# Tuning a minibinder against the phosphohistidine phosphatase SixA

The target is SixA from Proteiniclasticum, an enzyme of the kind that removes phosphate from histidine side chains. The binding site combines helix faces, a short strand and neighboring loops, with aromatic and charged residues side by side.

Target sequence: MEIELVLLRHGIAEDFSKDGFDFNRRLTEKGKRRLEKRLRNLKALLKKKNGQRIMSSPLVRARETAKILKDALKIEKEIGYYDFLGEGNLEALLYYLEALNEEETIFIVGHEPYLSEWVEYFTKEQHPFRKGQAASFLLRIEEGSLMESRLLWSLRSREMKKLRKKKK

Starting binder, 77 residues: NERARAKLEEFERFRRLSVDEQIAELERRLSPSEVRRLERALGRSERERKRATEAVYQYYFLRWDEDEVEFLASLHQ

Predicted structure:
């Protein structure tokens, strides 16, 4: 069974929240507009279309990014928010992935340093994420175990701009 | 949000259990295949086992919808 996993680091966030709590730091207006223009270009790169859904850290900047992603890709399923994504808990992530029983595309909106740590676990190579960067993996799951992981692509936000489809 | 508050209270109750009590509760609530998956995820040390039981709990019982996550944000104000 194969899963298409797309990891996305949240967009550009303000340095501070109004209330001083990191949980509530928001995307900047520039960060939102950039995501709105560029995330839609990922659609052409998706391999699996049996179903699409978004998992996100509950931190406000990740939530805002996930909502923009949902709209940009016209994903109908409601976003699920999970504390373990904000905490960088790889064991919880692996448990989730290995429990899947259908081939689907899963987007995960999260944070550094956790995203790069997860990619290092999947590929044995370091892969830092810039804000708004996405990386896609094809995961093979057999008998409830992750057997293989392969990086399909990794694109910084500015590189997504180049994916615009030519009309001719 | 009454659902979000209830979820937090239940998770805190679960976290206060010993790891053996946590495993026993999960074994009662999960299917046989889910229990076998739990057993694979457990580590050897108490710390590893508690981390695994909390991860499994979060997967099955601690997913937030949009309204619930708004409530979480309000708790950090």
């Amino acid at each position: 069974m194969e899963i298409e996993l797309v990891l996305l680091r949240h967009g550009i966030a303000e340095d501070f929240s109004k209330d001083g709590f990191d949980f509530n730091r928001r995307l900047t207006e520039k960060g939102k507009r950039r995501l709105e223009k560029r995330l839609r270009n990922l659609k052409a790169l998706l391999k699996k279309k049996n179903g699409q859904r978004i998992m996100s850290s509950p931190l406000v900047r990740a939530r805002e990014t996930a909502k923009i992603l949902k709209d940009a890709l016209k994903i109908e399923k409601e976003i699920g928010y999970y504390d373990f994504l904000g905490e960088g808990n790889l064991e919880a992530l692996l448990y989730y992935l290995e429990a899947l029983n259908e081939e689907e595309t899963i987007f995960i909106v999260g944070h550094e340093p956790y995203l790069s740590e997860w990619v290092e676990y999947f590929t044995k190579e370091q892969h830092p994420f810039r804000k708004g960067q996405a990386a896609s993996f094809l995961l093979r799951i057999e008998e409830g175990s992750l057997m293989e992981s392969r990086l399909l692509w990794s694109l910084r936000s500015r590189e997504m701009k180049k994916l615009r489809k030519k009309k001719k | 949000n009454e659902r979000a508050r209830a979820k937090l209270e239940e998770f805190e109750r679960f976290r206060r259990l010993s790891v053996d009590e946590q495993i026993a509760e999960l074994e009662r609530r999960l299917s046989p295949s889910e229990v076998r998956r739990l057993e694979r995820a457990l580590g050897r040390s108490e710390r590893e086992r508690k981390r695994a039981t909390e991860a499994v709990y979060q997967y099955y019982f601690l997913r937030w919808d949009e309204d619930e996550v708004e409530f979480l944000a309000s708790l950090h104000q």

The binder's helices 3 and 4 lie against the target's Y95 and its neighbors. The loop that follows runs along the target's strand at G80 to Y82, and helix 5 and the tail reach the target's K67, R63, N24, F23 and F21.

Every structure and every effect on binding here comes from a computer prediction, and none is measured. At each step, a script makes one or more replacements in the best design so far, called the template.

Step 1. The replacements are L38I, R51L and E66D. The binder's L38 only grazes the target's Y95, R51 forms a salt bridge with the target's E91, and E66 pairs with the target's K67 while packing on and hydrogen bonding to its Y81. Predicted binding worsens sharply, and the starting design stays as the template. The variant has no reliable pose from which to read contacts. Leucine cannot form a salt bridge and aspartate has less reach than glutamate, so lost charge pairs are a plausible cause.

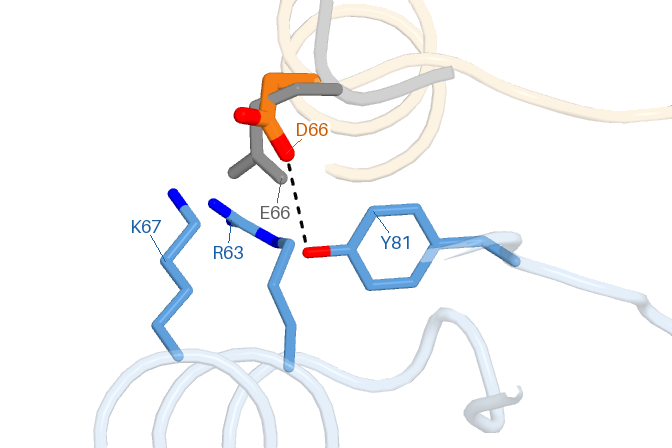
E66D near the target's R63, K67 and Y81, with the old side chain in gray, the new one in orange and target residues in blue. Dashes in these pictures mark polar contacts in a single prediction; only those that persist from model to model count as bonds in the text.

Step 2. Here R63H is examined alone. The binder's R63 lies in the loop, against the target's G80 and Y82. Modelled binding is diminished, so arginine stays. Histidine still touches Y82 but not G80, which suggests that a longer side chain covers this strand better.

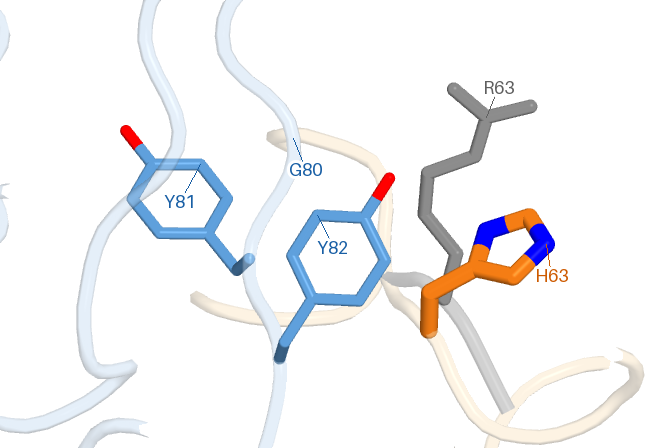
The binder's R63H beside the target's G80, Y81 and Y82.

Step 3. Next come Q58S and E70D. The binder's Q58 rests on the target's F84 and hydrogen bonds to its backbone, while E70 forms a salt bridge with the target's R63. The pair appears to compromise predicted binding and is dropped. The pose is too uncertain to interpret, though both new side chains are shorter and may fall short of their partners.

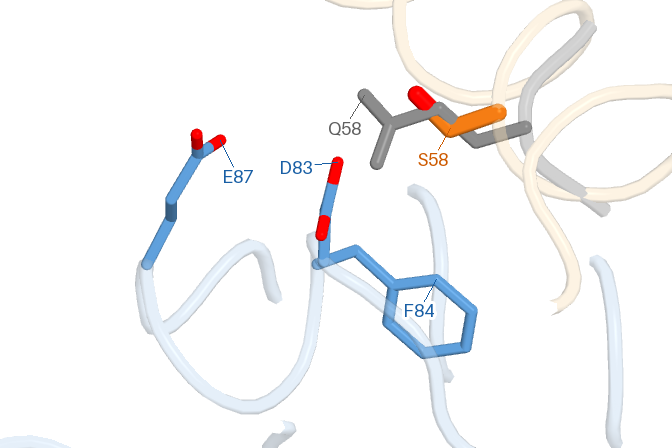
Q58S with the target's D83, F84 and E87.

Step 4. This variant carries A52K and A73S. The binder's A52 has no consistent target contact, while A73 touches the target's F23 and hydrogen bonds through its backbone to the target's N24. Against the template, the computed advantage goes to the variant, and both replacements are carried forward. K52 packs on the target's E91. S73 gives up F23 but keeps the backbone bond and adds hydrogen bonds to the target's N24 and R63, as the binder's E70 switches from that arginine to the target's K67. A small hydroxyl seems suited to this polar spot, although the lysine may share the credit.

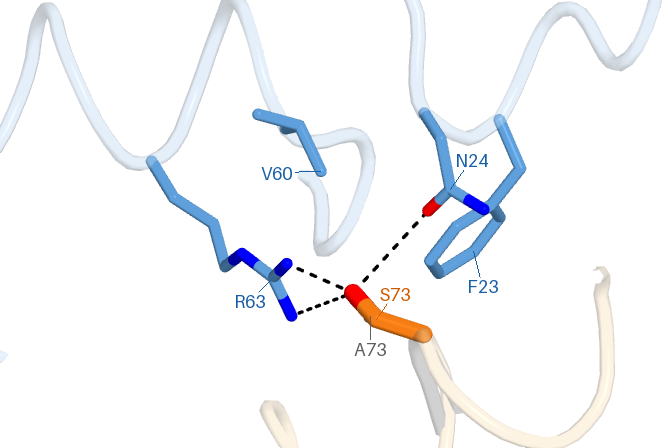
A73S among the target's F23, N24, V60 and R63.

Step 5. K52A and S73A restore the alanines, and H76Y changes the tail. K52 and S73 hold the contacts just described, and the binder's H76 packs on the target's F21 and F23, with a backbone hydrogen bond to its N24. With these replacements, the binder is predicted to hold the target more loosely, and the template stands. The contacts that K52 and the serine hydroxyl had added disappear. Y76 keeps both phenylalanines but loses the bond to N24. Undoing step 4 could explain the decline, so this says little about tyrosine itself.

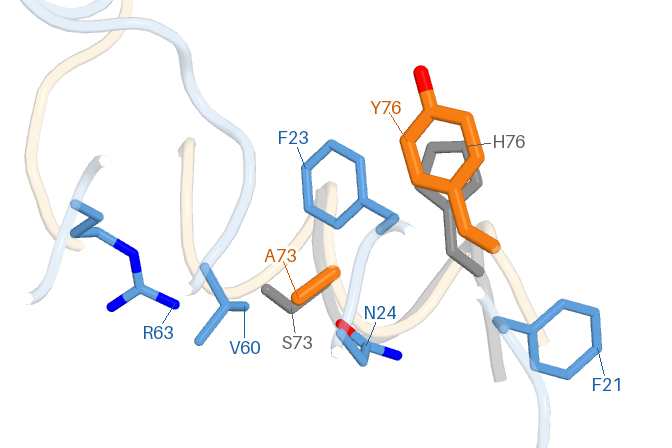
S73A and H76Y with the target's F21, F23, N24, V60 and R63.

Step 6. The replacements are R37I, L62R and H76I. The binder's R37, in helix 3, packs on the target's Y95 and A99 and hydrogen bonds to the side chain and backbone of Y95. L62 skims the target's Y81 to D83, and H76 sits on its F21 and F23. Predicted binding worsens, and none is kept. I37 retains the packing and reaches the target's G144 but cannot make the hydrogen bonds, while I76 loses the target's F21 and N24. These losses may outweigh a new salt bridge from R62 to the target's D83.

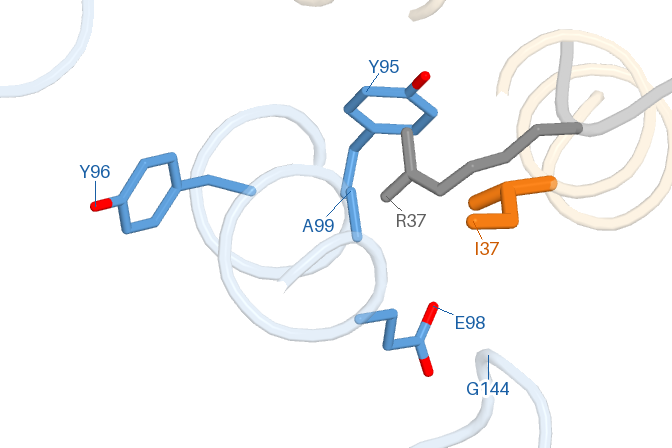
R37I near the target's Y95, Y96, E98, A99 and G144.

Step 7. Here L62M, H76R and Q77R are examined together. The binder's L62 and H76 sit as before, and Q77 just brushes the target's F21 and N24. Modelled binding is enhanced, and this variant becomes the template. M62 and R77 make only glancing contact, R76 packs on the target's F21, and the binder's E70 regains its salt bridge with the target's R63. Since other contacts vanish, including that of the binder's K52 with the target's E91, the interface offers no clear explanation for the gain.

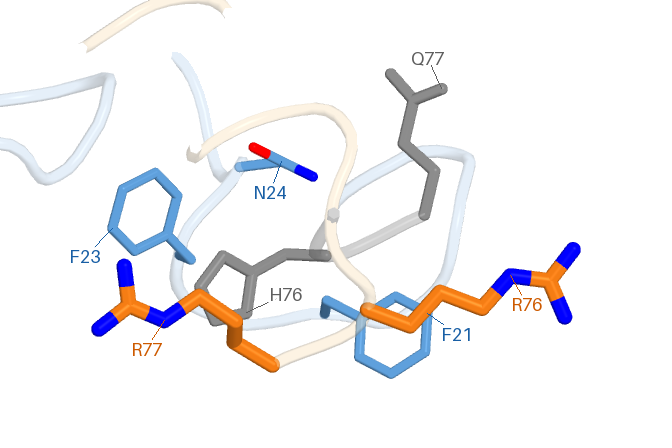
H76R and Q77R beside the target's F21, F23 and N24.

Step 8. Next are R37M, V56F and W64F. The binder's R37 and V56 both lean on the target's Y95. W64 pairs backbone to backbone with the target's Y81, packs on its Y81 and D83, and hydrogen bonds to D83. The trio appears to compromise predicted binding severely and is discarded. M37 touches the target's E98 and A99 but not Y95, on which F56 packs. F64 keeps Y81 but loses D83, having no ring NH to donate. Any of these changes could contribute.

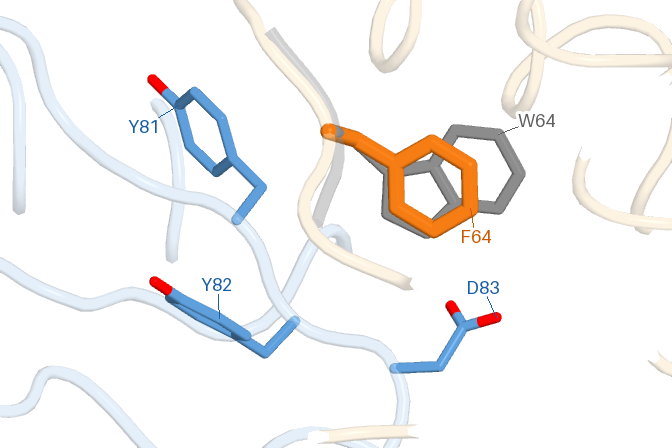
W64F against the target's Y81, Y82 and D83.

Step 9. V56F is now made alone, in helix 4, where the valine packs on the target's Y95. In the computed comparison, the template wins by a wide margin. F56 still touches Y95, but the binder's R37 and Y60 no longer pack on it. The larger ring probably crowds its neighbors off the tyrosine, which could also account for much of step 8.

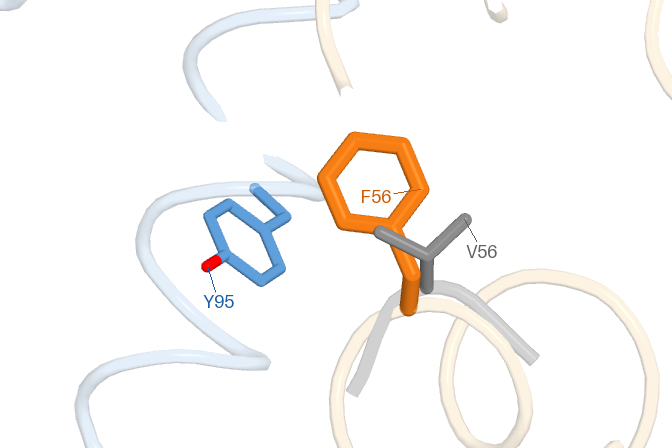
V56F next to the target's Y95.

Step 10. This variant combines R37Q, Q58M and R77Q. The binder's R37 hydrogen bonds to the target's Y95, Q58 rests on the target's F84, and R77 grazes its F23. The resulting binder is expected to bind more loosely, so the template is unchanged. Q37 packs on the target's Y95 and A99 without the hydrogen bonds, M58 spreads over the target's D83 and F84, and Q77 remains peripheral. The binder's Y59 also loses the target's A99, so a weaker hold around Y95 is one possible reason.

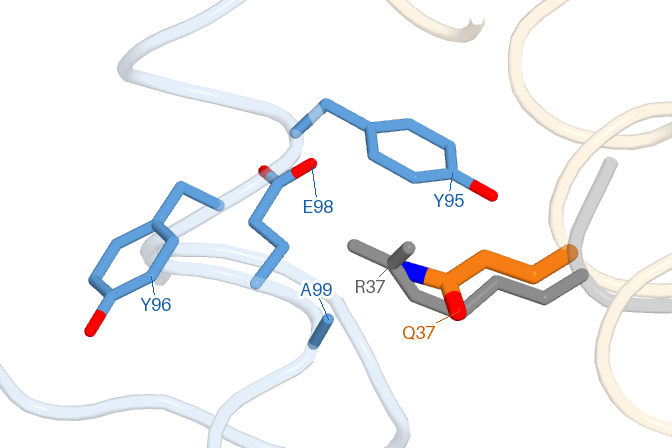
R37Q with the target's Y95, Y96, E98 and A99.

Step 11. The replacements are V35R, R37M and R63H. The binder's V35 has no lasting target contact, R37 is bonded to the target's Y95, and the binder's R63 lies on the target's Y82. Predicted binding worsens, and all are set aside. R35 finds no steady partner, M37 packs on the target's Y95 and A99 without hydrogen bonding, and H63 stays on Y82. R63H was unfavorable alone in step 2, so the methionine need not be to blame.

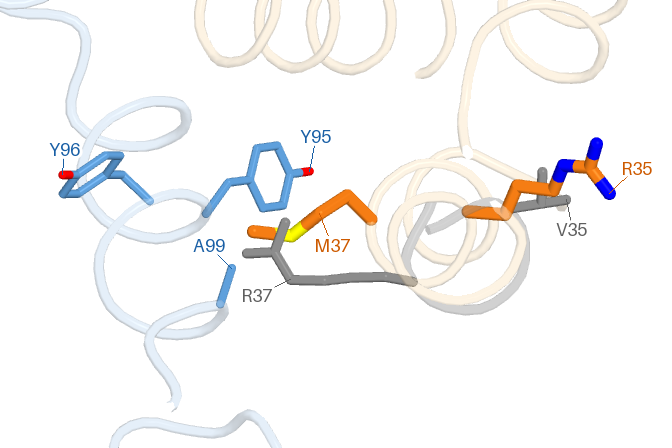
R37M and V35R near the target's Y95, Y96 and A99, with the old binder laid onto the new pose.

Step 12. Here V56Y is examined, again replacing the valine that touches the target's Y95. Modelled binding is greatly diminished, and valine stays. Y56 packs on Y95, but the binder's A41 loses that contact and R37 loses its bond to the Y95 backbone. As with phenylalanine, a large ring seems to fit poorly among this template's side chains.

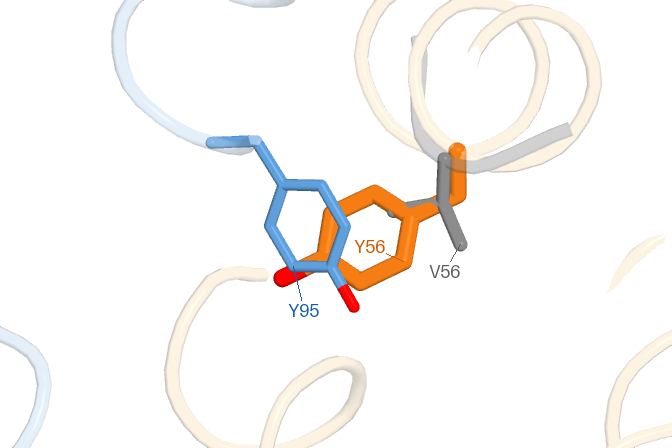
V56Y next to the target's Y95.

Step 13. Next come W64M and E66K. The binder's W64 covers the target's Y81 and D83, and E66 engages the target's K67 and Y81. The pair appears to weaken predicted binding and is not kept. M64 retains only the backbone bond to Y81, and K66 hardly reaches that residue. The lost packing probably costs something, as may putting a positive charge near the target's K67.

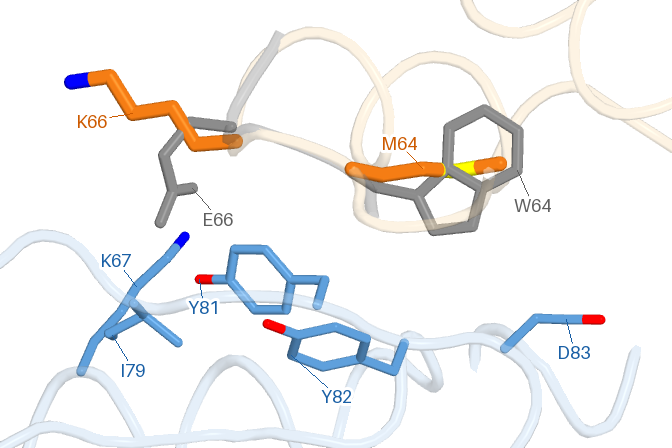
W64M and E66K with the target's K67, I79, Y81, Y82 and D83.

Step 14. This variant carries V56F, Y59W and W64F. The binder's V56 touches the target's Y95, Y59 spans the target's Y95, Y96 and A99, and W64 sits on its Y81 and D83. The computed advantage goes to the variant, which becomes the template. F56 and W59 keep their predecessors' partners, while F64 loses D83. The binder's A55 now packs on Y95, its R37 and Y60 let go of that residue, and its Q58 hydrogen bonds to the target's E87. Given steps 8 and 9, tryptophan may reshape the packing so that F56 fits, though Y59W is never tested alone.

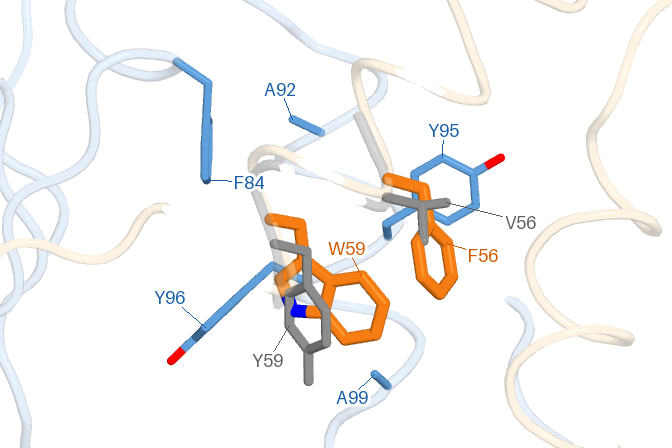
Y59W and V56F with the target's F84, A92, Y95, Y96 and A99.

Step 15. R37M is made alone. In this template, the binder's R37 touches only the target's A99. With methionine, the binder is predicted to bind more tightly, and the replacement is kept. M37 packs on the target's Y95, E98 and A99, although the binder's F64 loses its packing on the target's Y81. With arginine's hydrogen bonds already gone, a flexible nonpolar chain probably fills this space better. The earlier replacements at position 37 all had those bonds to lose.

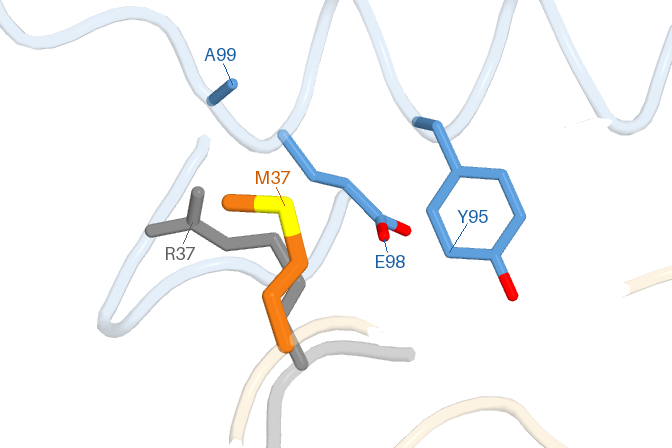
R37M against the target's Y95, E98 and A99.

The design from step 15 is the overall best, with a confidently modelled interface and far better predicted binding than the start. It carries R37M, A52K, V56F, Y59W, L62M, W64F, A73S, H76R and Q77R.

Final sequence: NERARAKLEEFERFRRLSVDEQIAELERRLSPSEVRMLERALGRSERERKRKTEAFYQWYFMRFDEDEVEFLSSLRR

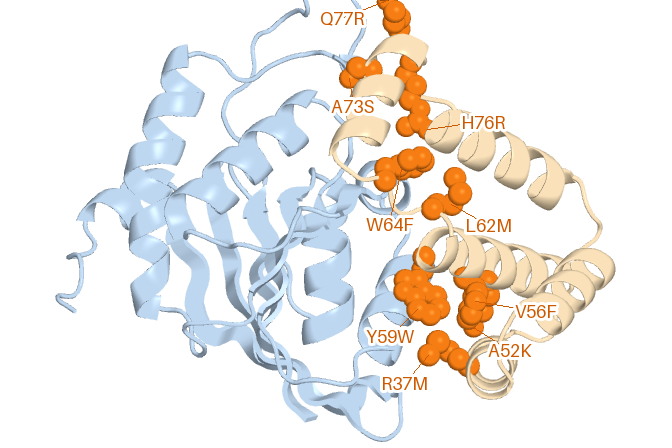
The final complex, with the target in pale blue, the binder in pale orange and side chains that differ from the start as orange spheres.

For this target, the predictions favor nonpolar packing around its Y95, Y96 and A99, supplied by the binder's M37, A41, A55, F56 and W59. These positions seem to depend on each other: a large ring at 56 is strongly disfavored with tyrosine at 59, and methionine at 37 shows its benefit once the aromatics are in place. Along the target's strand, the favored binder has a long arginine at 63, rather than histidine, and an aromatic residue at 64 whose backbone pairs with the target's Y81.

Around that packing, the predictions favor complementary polar side chains: the binder's R51 and K52 at the target's E91, Q58 at its E87 and N89, E66 at its K67, and S73 at its N24 and R63. The arginines at binder positions 76 and 77 rest on the target's F23 and F21, with R76 also pairing with its D83. Shortening the polar side chains or removing or reversing their charges is best avoided, though that evidence comes from replacements made in groups.